The target is the transcription regulator PadR N-terminal domain-containing protein from Actinomycetota.

Target sequence: MPGFGPRRDGGRRARRGDVRTAALLLIAEEPRNGYQIIQELEQRTDGRWKPSPGAIYPALAQLEDEGLIQSSETANGKAFEITDAGRTEAEVAGQRPAPWENEGDQDDPQHDLRRRFGQLGQAIMAVAGTGNTELMAKAAEEVDGLKRRIYQILAES

Starting minibinder: SFLEGMSEEELLEYYKKRAIELIKLMAEEMKEVMKESGYSDKEIKMQEEMVERTLEQVENSESVDDVLFYLVDFLAWYEYIVLRR

Computed backbone of the complex, before any changes:
Amino acid sequence: MPGFGPRRDGGRRARRGDVRTAALLLIAEEPRNGYQIIQELEQRTDGRWKPSPGAIYPALAQLEDEGLIQSSETANGKAFEITDAGRTEAEVAGQRPAPWENEGDQDDPQHDLRRRFGQLGQAIMAVAGTGNTELMAKAAEEVDGLKRRIYQILAES
Amino acid sequence: SFLEGMSEEELLEYYKKRAIELIKLMAEEMKEVMKESGYSDKEIKMQEEMVERTLEQVENSESVDDVLFYLVDFLAWYEYIVLRR
């Protein structure tokens, strides 16, 4: 089942519990649909975390089945809103850093590298989104060149 | 069986082809169901974009395990949209 295990879309590793908790907390802030949750996580993490729909929607189904969120209608279509039980669980989860937060790691060079890699991933995905094969080929050349330069850094250490 | 005589490379391309075909069929049904079920235009556009991403991930996979991971991930989305509705 999706939602736990290695991520293969260039984001940080996310467990199924991290996605479920993130969705609950975001819906507790305001009603949101699955699209809005994915976009919000991407925005809050500067591209480091963009969960797939295959991770998000099963998490929403689980939260709904547990009675923690429920469907509502908005001017922009179907969304989820928090229930009283969901609010209680969100308050407990909020006593810890949110799954998208890593403030304790911002001085760590490893976390800085991961953040920069996420930003690179967003740029690559924007190029892929154009559908322009020439632009994608140019981006691929830049990625290959960067890979070579990174290996040169290791060789000189 | 038909698969018994395939090399690892042939198996990978076979599973890629089958997964791509299946995802495309399910994606069309998902879109129709989303329109009928009141999903927003933004969600439908996201569906189209993420289908394209999933197909690219399958095409670029280096192992059958990766192909099956992306297919299963997509099936979980399909199940939510089409079967849970």
């Amino acid at each position: 089942m999706p939602g736990f295990g290695p991520r293969r879309d260039g984001g940080r590793r996310a467990r199924r519990g991290d996605v479920r908790t993130a969705a609950l907390l975001l819906i507790a802030e305001e009603p949101r649909n699955g699209y809005q949750i994915i976009q919000e996580l991407e925005q809050r993490t500067d591209g480091r975390w963009k969960p797939s729909p295959g991770a998000i929607y099963p998490a929403l189904a689980q939260l709904e089945d547990e009675g923690l969120i429920q469907s509502s209608e908005t001017a922009n279509g179907k969304a989820f809103e928090i229930t009283d039980a969901g609010r209680t669980e969100a308050e407990v989860a909020g006593q810890r850093p949110a799954p998208w937060e890593n403030e304790g790691d911002q001085d760590d060079p490893q976390h800085d590298l991961r953040r920069r890699f996420g930003q690179l991933g967003q740029a690559i995905m924007a190029v892929a989104g154009t559908g322009n094969t020439e632009l994608m080929a140019k981006a691929a050349e830049e990625v290959d060149g960067l890979k070579r330069r990174i290996y040169q850094i290791l060789a000189e250490s | 069986s038909f698969l018994e005589g395939m090399s690892e490379e042939e198996l990978l391309e076979y599973y890629k082809k089958r997964a791509i075909e299946l995802i495309k069929l399910m994606a069309e049904e998902m879109k129709e169901v989303m329109k009928e079920s009141g999903y927003s235009d933004k969600e439908i556009k996201m569906q189209e974009e993420m289908v394209e991403r999933t197909l690219e991930q399958v095409e670029n996979s280096e192992s059958v395990d990766d192909v099956l991971f992306y297919l299963v991930d997509f099936l979980a989305w399909y199940e939510y949209i089409v079967l849970r509705r």

Structures and binding changes alike are computed predictions, not laboratory measurements.

Q: How does the edit R84K compare with the starting design?

A: It ranks worse. In the binder's terminal loop, R84 rests against target A61 and forms salt bridges with E64 and D65. With lysine, the binder cannot be placed reliably, suggesting that arginine's reach and broad charged tip matter beyond charge alone.

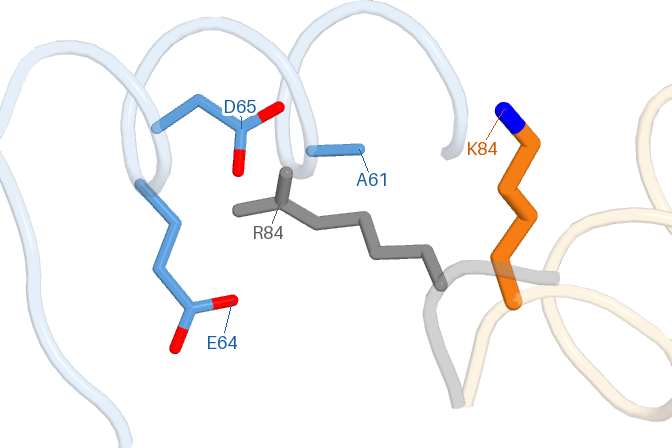
R84K beside target A61, E64 and D65, with the old side chain gray, the new one orange and target residues blue. Throughout, dashed lines are the polar contacts of just the one model drawn; the text follows the consensus of the predictions, so the two can differ.

Q: What happens with G38N and Y80Q?

A: The variant ranks far worse than the start. Binder loop residue G38 only grazes target G77 and K78, while Y80, in helix 3, lies against target Y57 and A61. No dependable pose remains. Losing the aromatic ring is a plausible cause, though either edit could contribute.

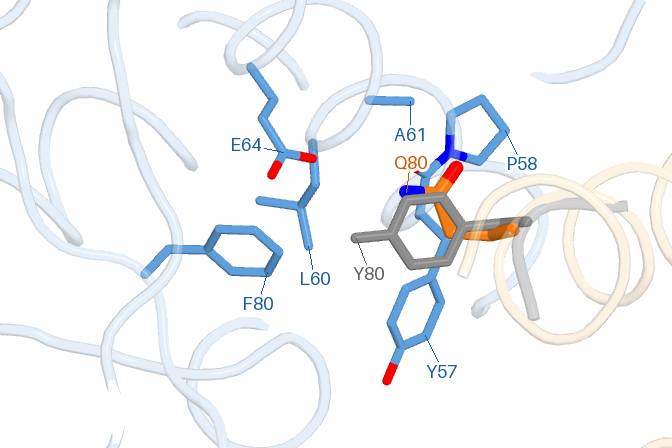
Y80Q laid onto the earlier pose, near target Y57, P58 and A61.

Q: How about G38E with E43W?

A: The predicted effect is strongly negative. E43, in the binder's helix 2, originally touches target N33, but the variant's placement is uncertain. Tryptophan may be too bulky there, or the loop may tolerate glutamate poorly.

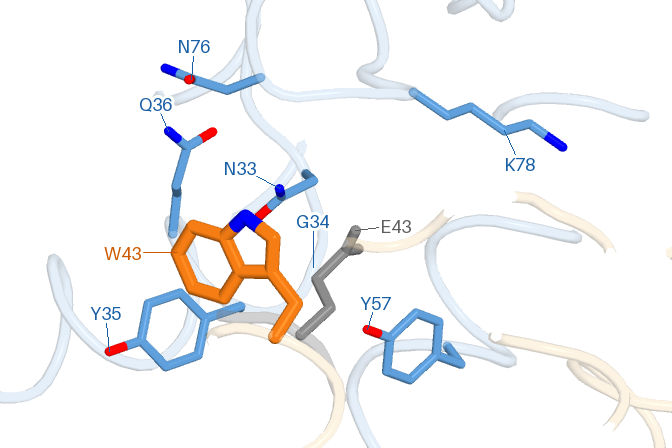
E43W laid onto the earlier pose, near target N33, Y35 and Y57.

Q: What do M50L and Y70N do?

A: They rank about level with the start, which remains the running best. In helix 2, L50 keeps methionine's contact with target P53 and adds Y35 and I38, while binder position 70, in helix 3, lets go of target R8. The pose shifts: binder R53 trades its proximity to positively charged target K50 for a salt bridge with target E42, but binder E43 and M46 lose target N33 and Y57, respectively. Gains and losses may cancel.

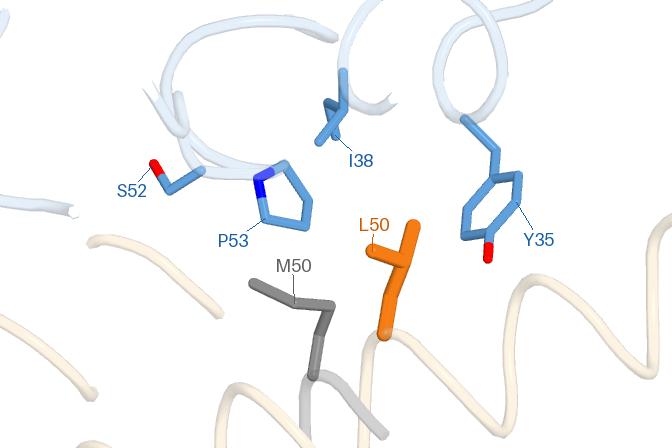
M50L with target Y35, I38 and P53.

Q: What does the charge reversal K42E do?

A: It is predicted to strengthen binding and becomes the running best. Both side chains at this helix 2 position lean on target Y35. As the pose shifts, binder S40 and E43 gain hydrogen bonds to target N33 and Y57, respectively, and binder M46 reaches target I38, although binder D73 leaves target G54. Glutamate seems to help by letting its neighbors settle differently.

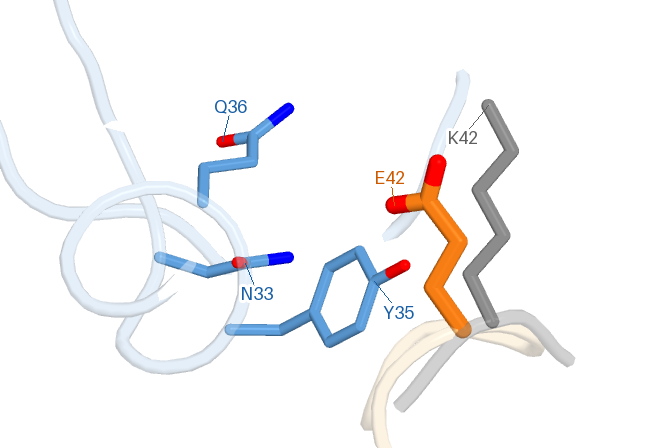
K42E with target N33, Y35 and Q36.

Q: With K42E in place, how do A76T and Y80R fare?

A: They are far inferior by the score. In helix 3, A76 sits against target G54 and Y80 against target Y57 and A61; the variant has no trustworthy pose. Branched threonine may crowd the close approach to glycine, and arginine may replace aromatic packing poorly.

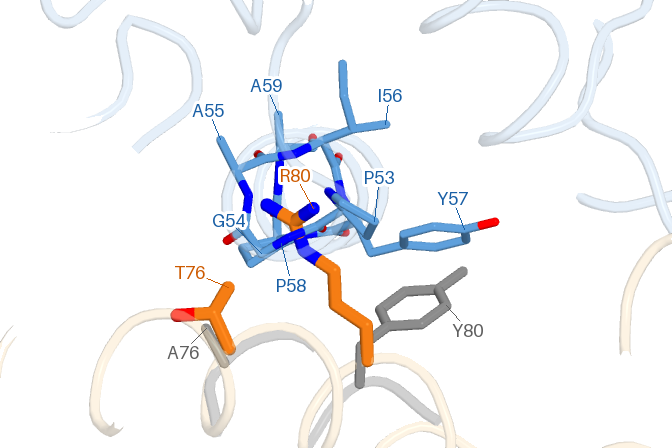
A76T and Y80R laid onto the earlier pose, near target G54, Y57 and P58.

Q: What about W77V alone?

A: It is predicted to weaken binding greatly. W77, in helix 3, covers target P53 and Y57, and with valine no reliable arrangement emerges. The small side chain probably cannot span those two rings.

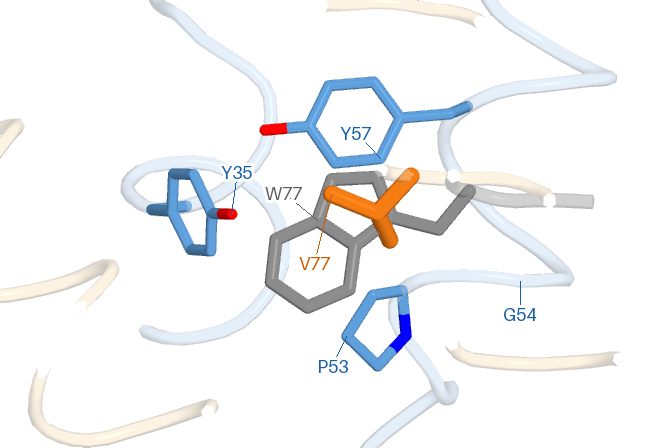
W77V with target Y35, P53 and Y57.

Q: How does Q57M compare?

A: The ranking hardly moves, and the edit is dropped. Neither side chain at this helix 2 position contacts the target consistently. In a shifted pose, binder M50 gains target P6 while binder Y70 loses target R8.

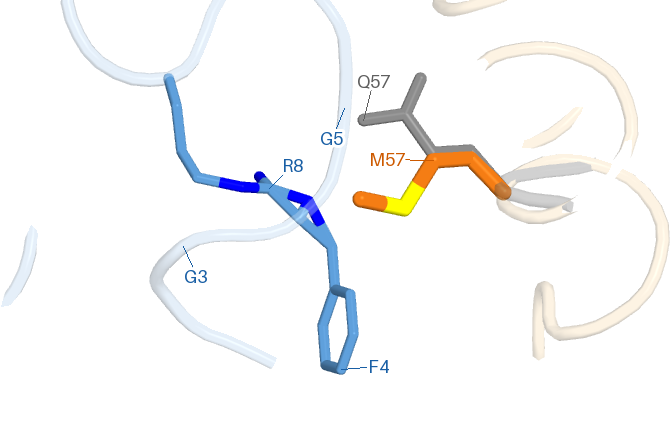
Q57M near target F4, G5 and R8, with the old binder laid onto the new pose.

Q: What follows from F69D and W77F?

A: The variant ranks better, and both edits join the running best. F77 retains tryptophan's contacts with target P53 and Y57, so a smaller aromatic ring appears sufficient. Binder position 69, also in helix 3, has no stable partner immediately before or after the edit. The pose shifts, separating binder S40 from target N33 and binder Y70 from target R8. These contacts do not explain the gain, and neither edit can be credited alone.

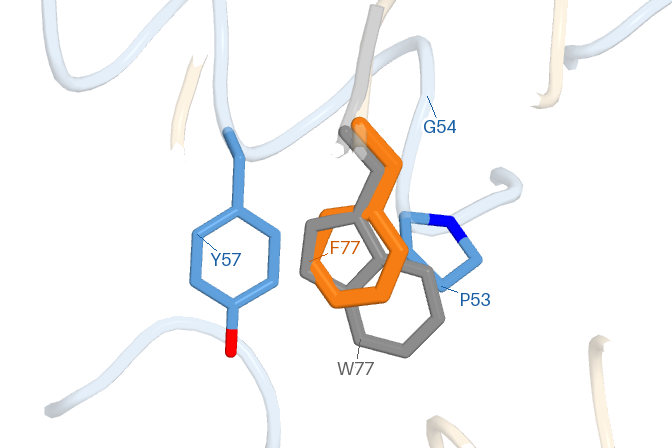
W77F with target P53, G54 and Y57.

Q: How do E43K and R85L fare?

A: They rank far worse, leaving the binder's placement unresolved. Binder E43 touches target N33 and hydrogen-bonds to Y57, whereas the binder's terminal R85 has no lasting contact. Lysine cannot accept a hydrogen bond as glutamate does, making E43K the likelier, though unproven, cause.

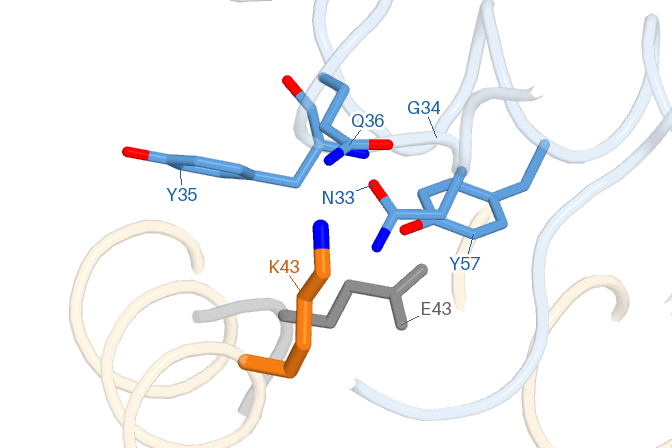
E43K laid onto the earlier pose, near target N33, Y35 and Y57.

Q: What is the effect of S40A with L75K?

A: The predicted effect is positive, and both edits are carried forward. Binder loop residue S40 only brushes target N33 and N76, while alanine nestles against N76. Binder E42 also gains hydrogen bonds to target N33, Q36 and N76, whose amides suit its carboxylate. Position 75, in helix 3, makes no regular target contact either way. A closer loop fit may explain the gain, but the edits are not tested separately.

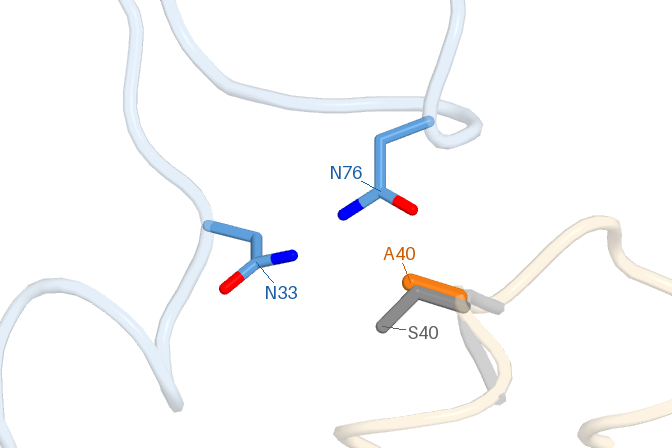
S40A with target N33 and N76.

Q: What does Y70L change?

A: The predicted effect is about neutral, so the running best keeps tyrosine. Binder Y70 now touches target P6, a contact leucine loses, and binder A40 and E42 both lose target N76. These contacts appear dispensable here.

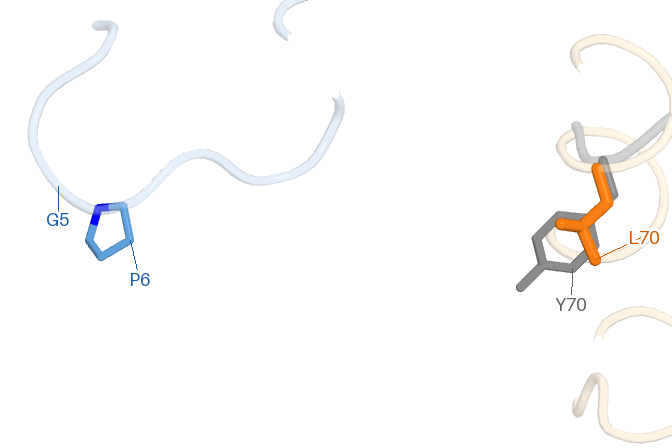
Y70L with target G5 and P6.

Q: What about E42R with F77V?

A: The pair is predicted to weaken binding sharply, and no credible pose remains. Arginine replaces the carboxylate that bonds to target N33, Q36 and N76, while valine removes the ring lying on target P53 and Y57. Valine alone is already costly in W77V, so arginine's share is unclear.

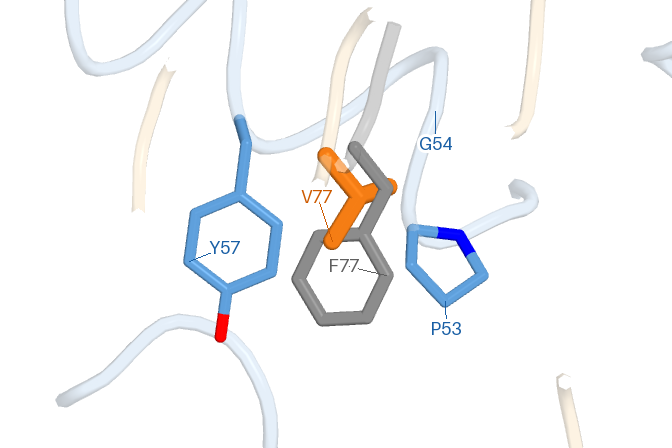
F77V with target P53, G54 and Y57.

Q: How do Y39D and R53H compare with the running best?

A: They are much inferior by the score. Binder loop residue Y39 lies along target K78, which aspartate scarcely reaches despite its opposite charge. In helix 2, H53 preserves arginine's contact with target F4. Binder G38 loses its backbone hydrogen bond to target K78, and binder A40 and E42 lose target N76. This pattern suggests that tyrosine braces the loop, although R53H may contribute.

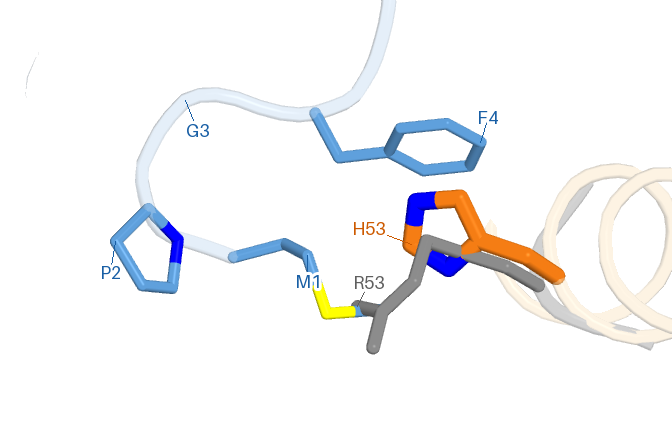
R53H with target M1, P2, G3 and F4.

Q: What happens with R53K and F77I?

A: The variant ranks far worse. K53 loses target F4, and I77 keeps target P53 but exchanges Y57 for G54. Binder E43 gains a hydrogen bond to the target's G34 backbone, but binder E42 loses its bonds to target Q36 and N76, and binder D73 its bond to target S52. The result fits a need for an aromatic ring at binder position 77 without isolating it.

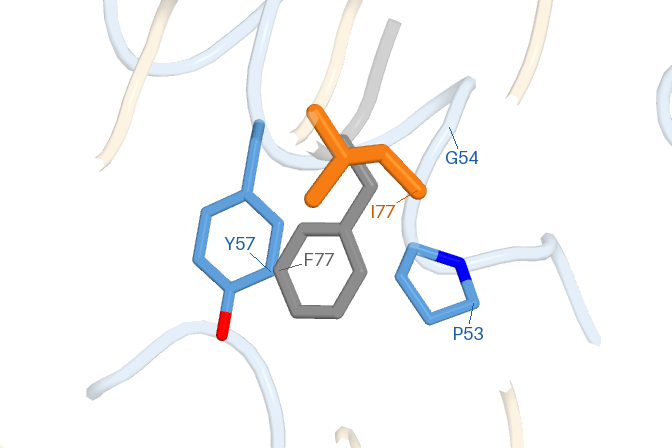
F77I with target P53, G54 and Y57.

Q: And E43Y with Y70F?

A: The predicted effect is large and negative. Y43 touches target N33, N76 and G77 but lacks glutamate's hydrogen bond to target Y57, and F70 loses target P6. In the shifted pose, binder D73 gains target G54, but binder G38 loses its bond to target K78, and binder E42 its N33 bond and Y35 packing. Since Y70L is tolerated, the bulkier Y43 is the more plausible cause.

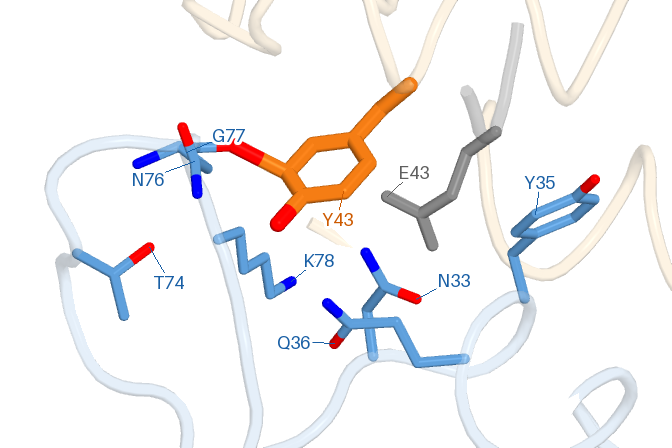
E43Y with target N33, N76, G77 and K78.

Q: How does G38A fare?

A: It ranks about the same and is not kept. Alanine preserves the backbone-to-backbone hydrogen bond with target K78, which needs no side chain. Binder E42 loses its bonds to target Q36 and N76 at little apparent cost.

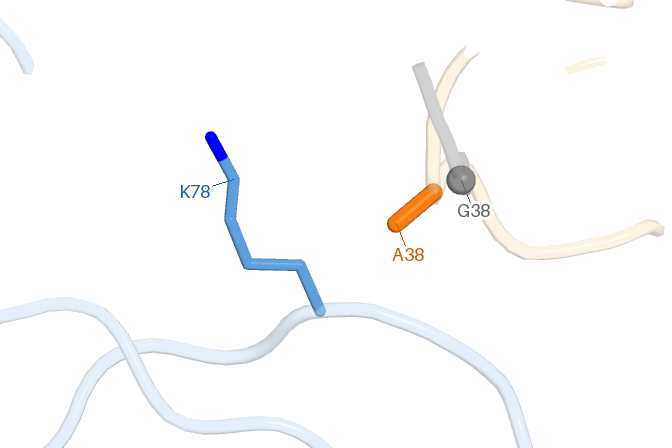
G38A with target K78.

The best design overall carries K42E, F69D, W77F, S40A and L75K. It ranks far better than the start, and its interface is predicted with confidence.

Final sequence: SFLEGMSEEELLEYYKKRAIELIKLMAEEMKEVMKESGYADEEIKMQEEMVERTLEQVENSESVDDVLDYLVDFKAFYEYIVLRR

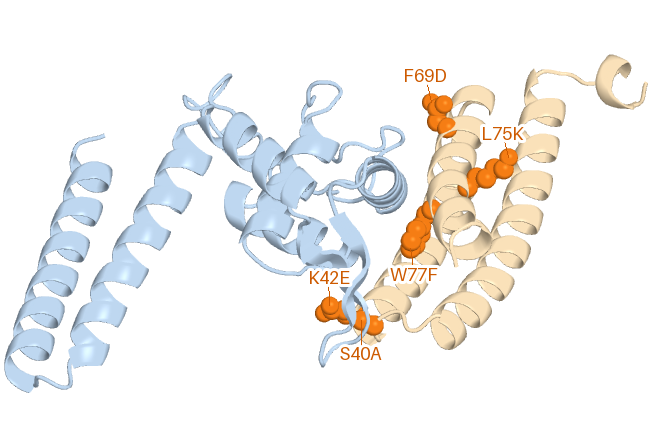
The final complex, with the target pale blue, the binder pale orange and side chains that differ from the start as orange spheres.

The predictions favor a nonpolar center over target Y35, I38, P53, G54, Y57 and A61. The binder supplies it with flexible M46 and M50, small A76, and aromatic F77 and Y80. Around it, they favor glutamates at binder positions 42 and 43, hydrogen-bonding to the target's amides and Y57, respectively, and arginine at binder position 84, facing target E64 and D65. Binder D73 bonds to target S52, and in the final model binder D69 pairs with target R7, though neither is tested alone.

In the binder loop beside target N76 and K78, the favored pattern is glycine or alanine at 38, tyrosine at 39 and alanine at 40. Binder positions 57 and 70 tolerate some change. The predictions argue against valine at binder position 77 and lysine at 84. Less certainly, because the evidence comes from paired edits, they also disfavor isoleucine at 77, bulky or positive residues at 43, and loss of the rings at 39 or 80.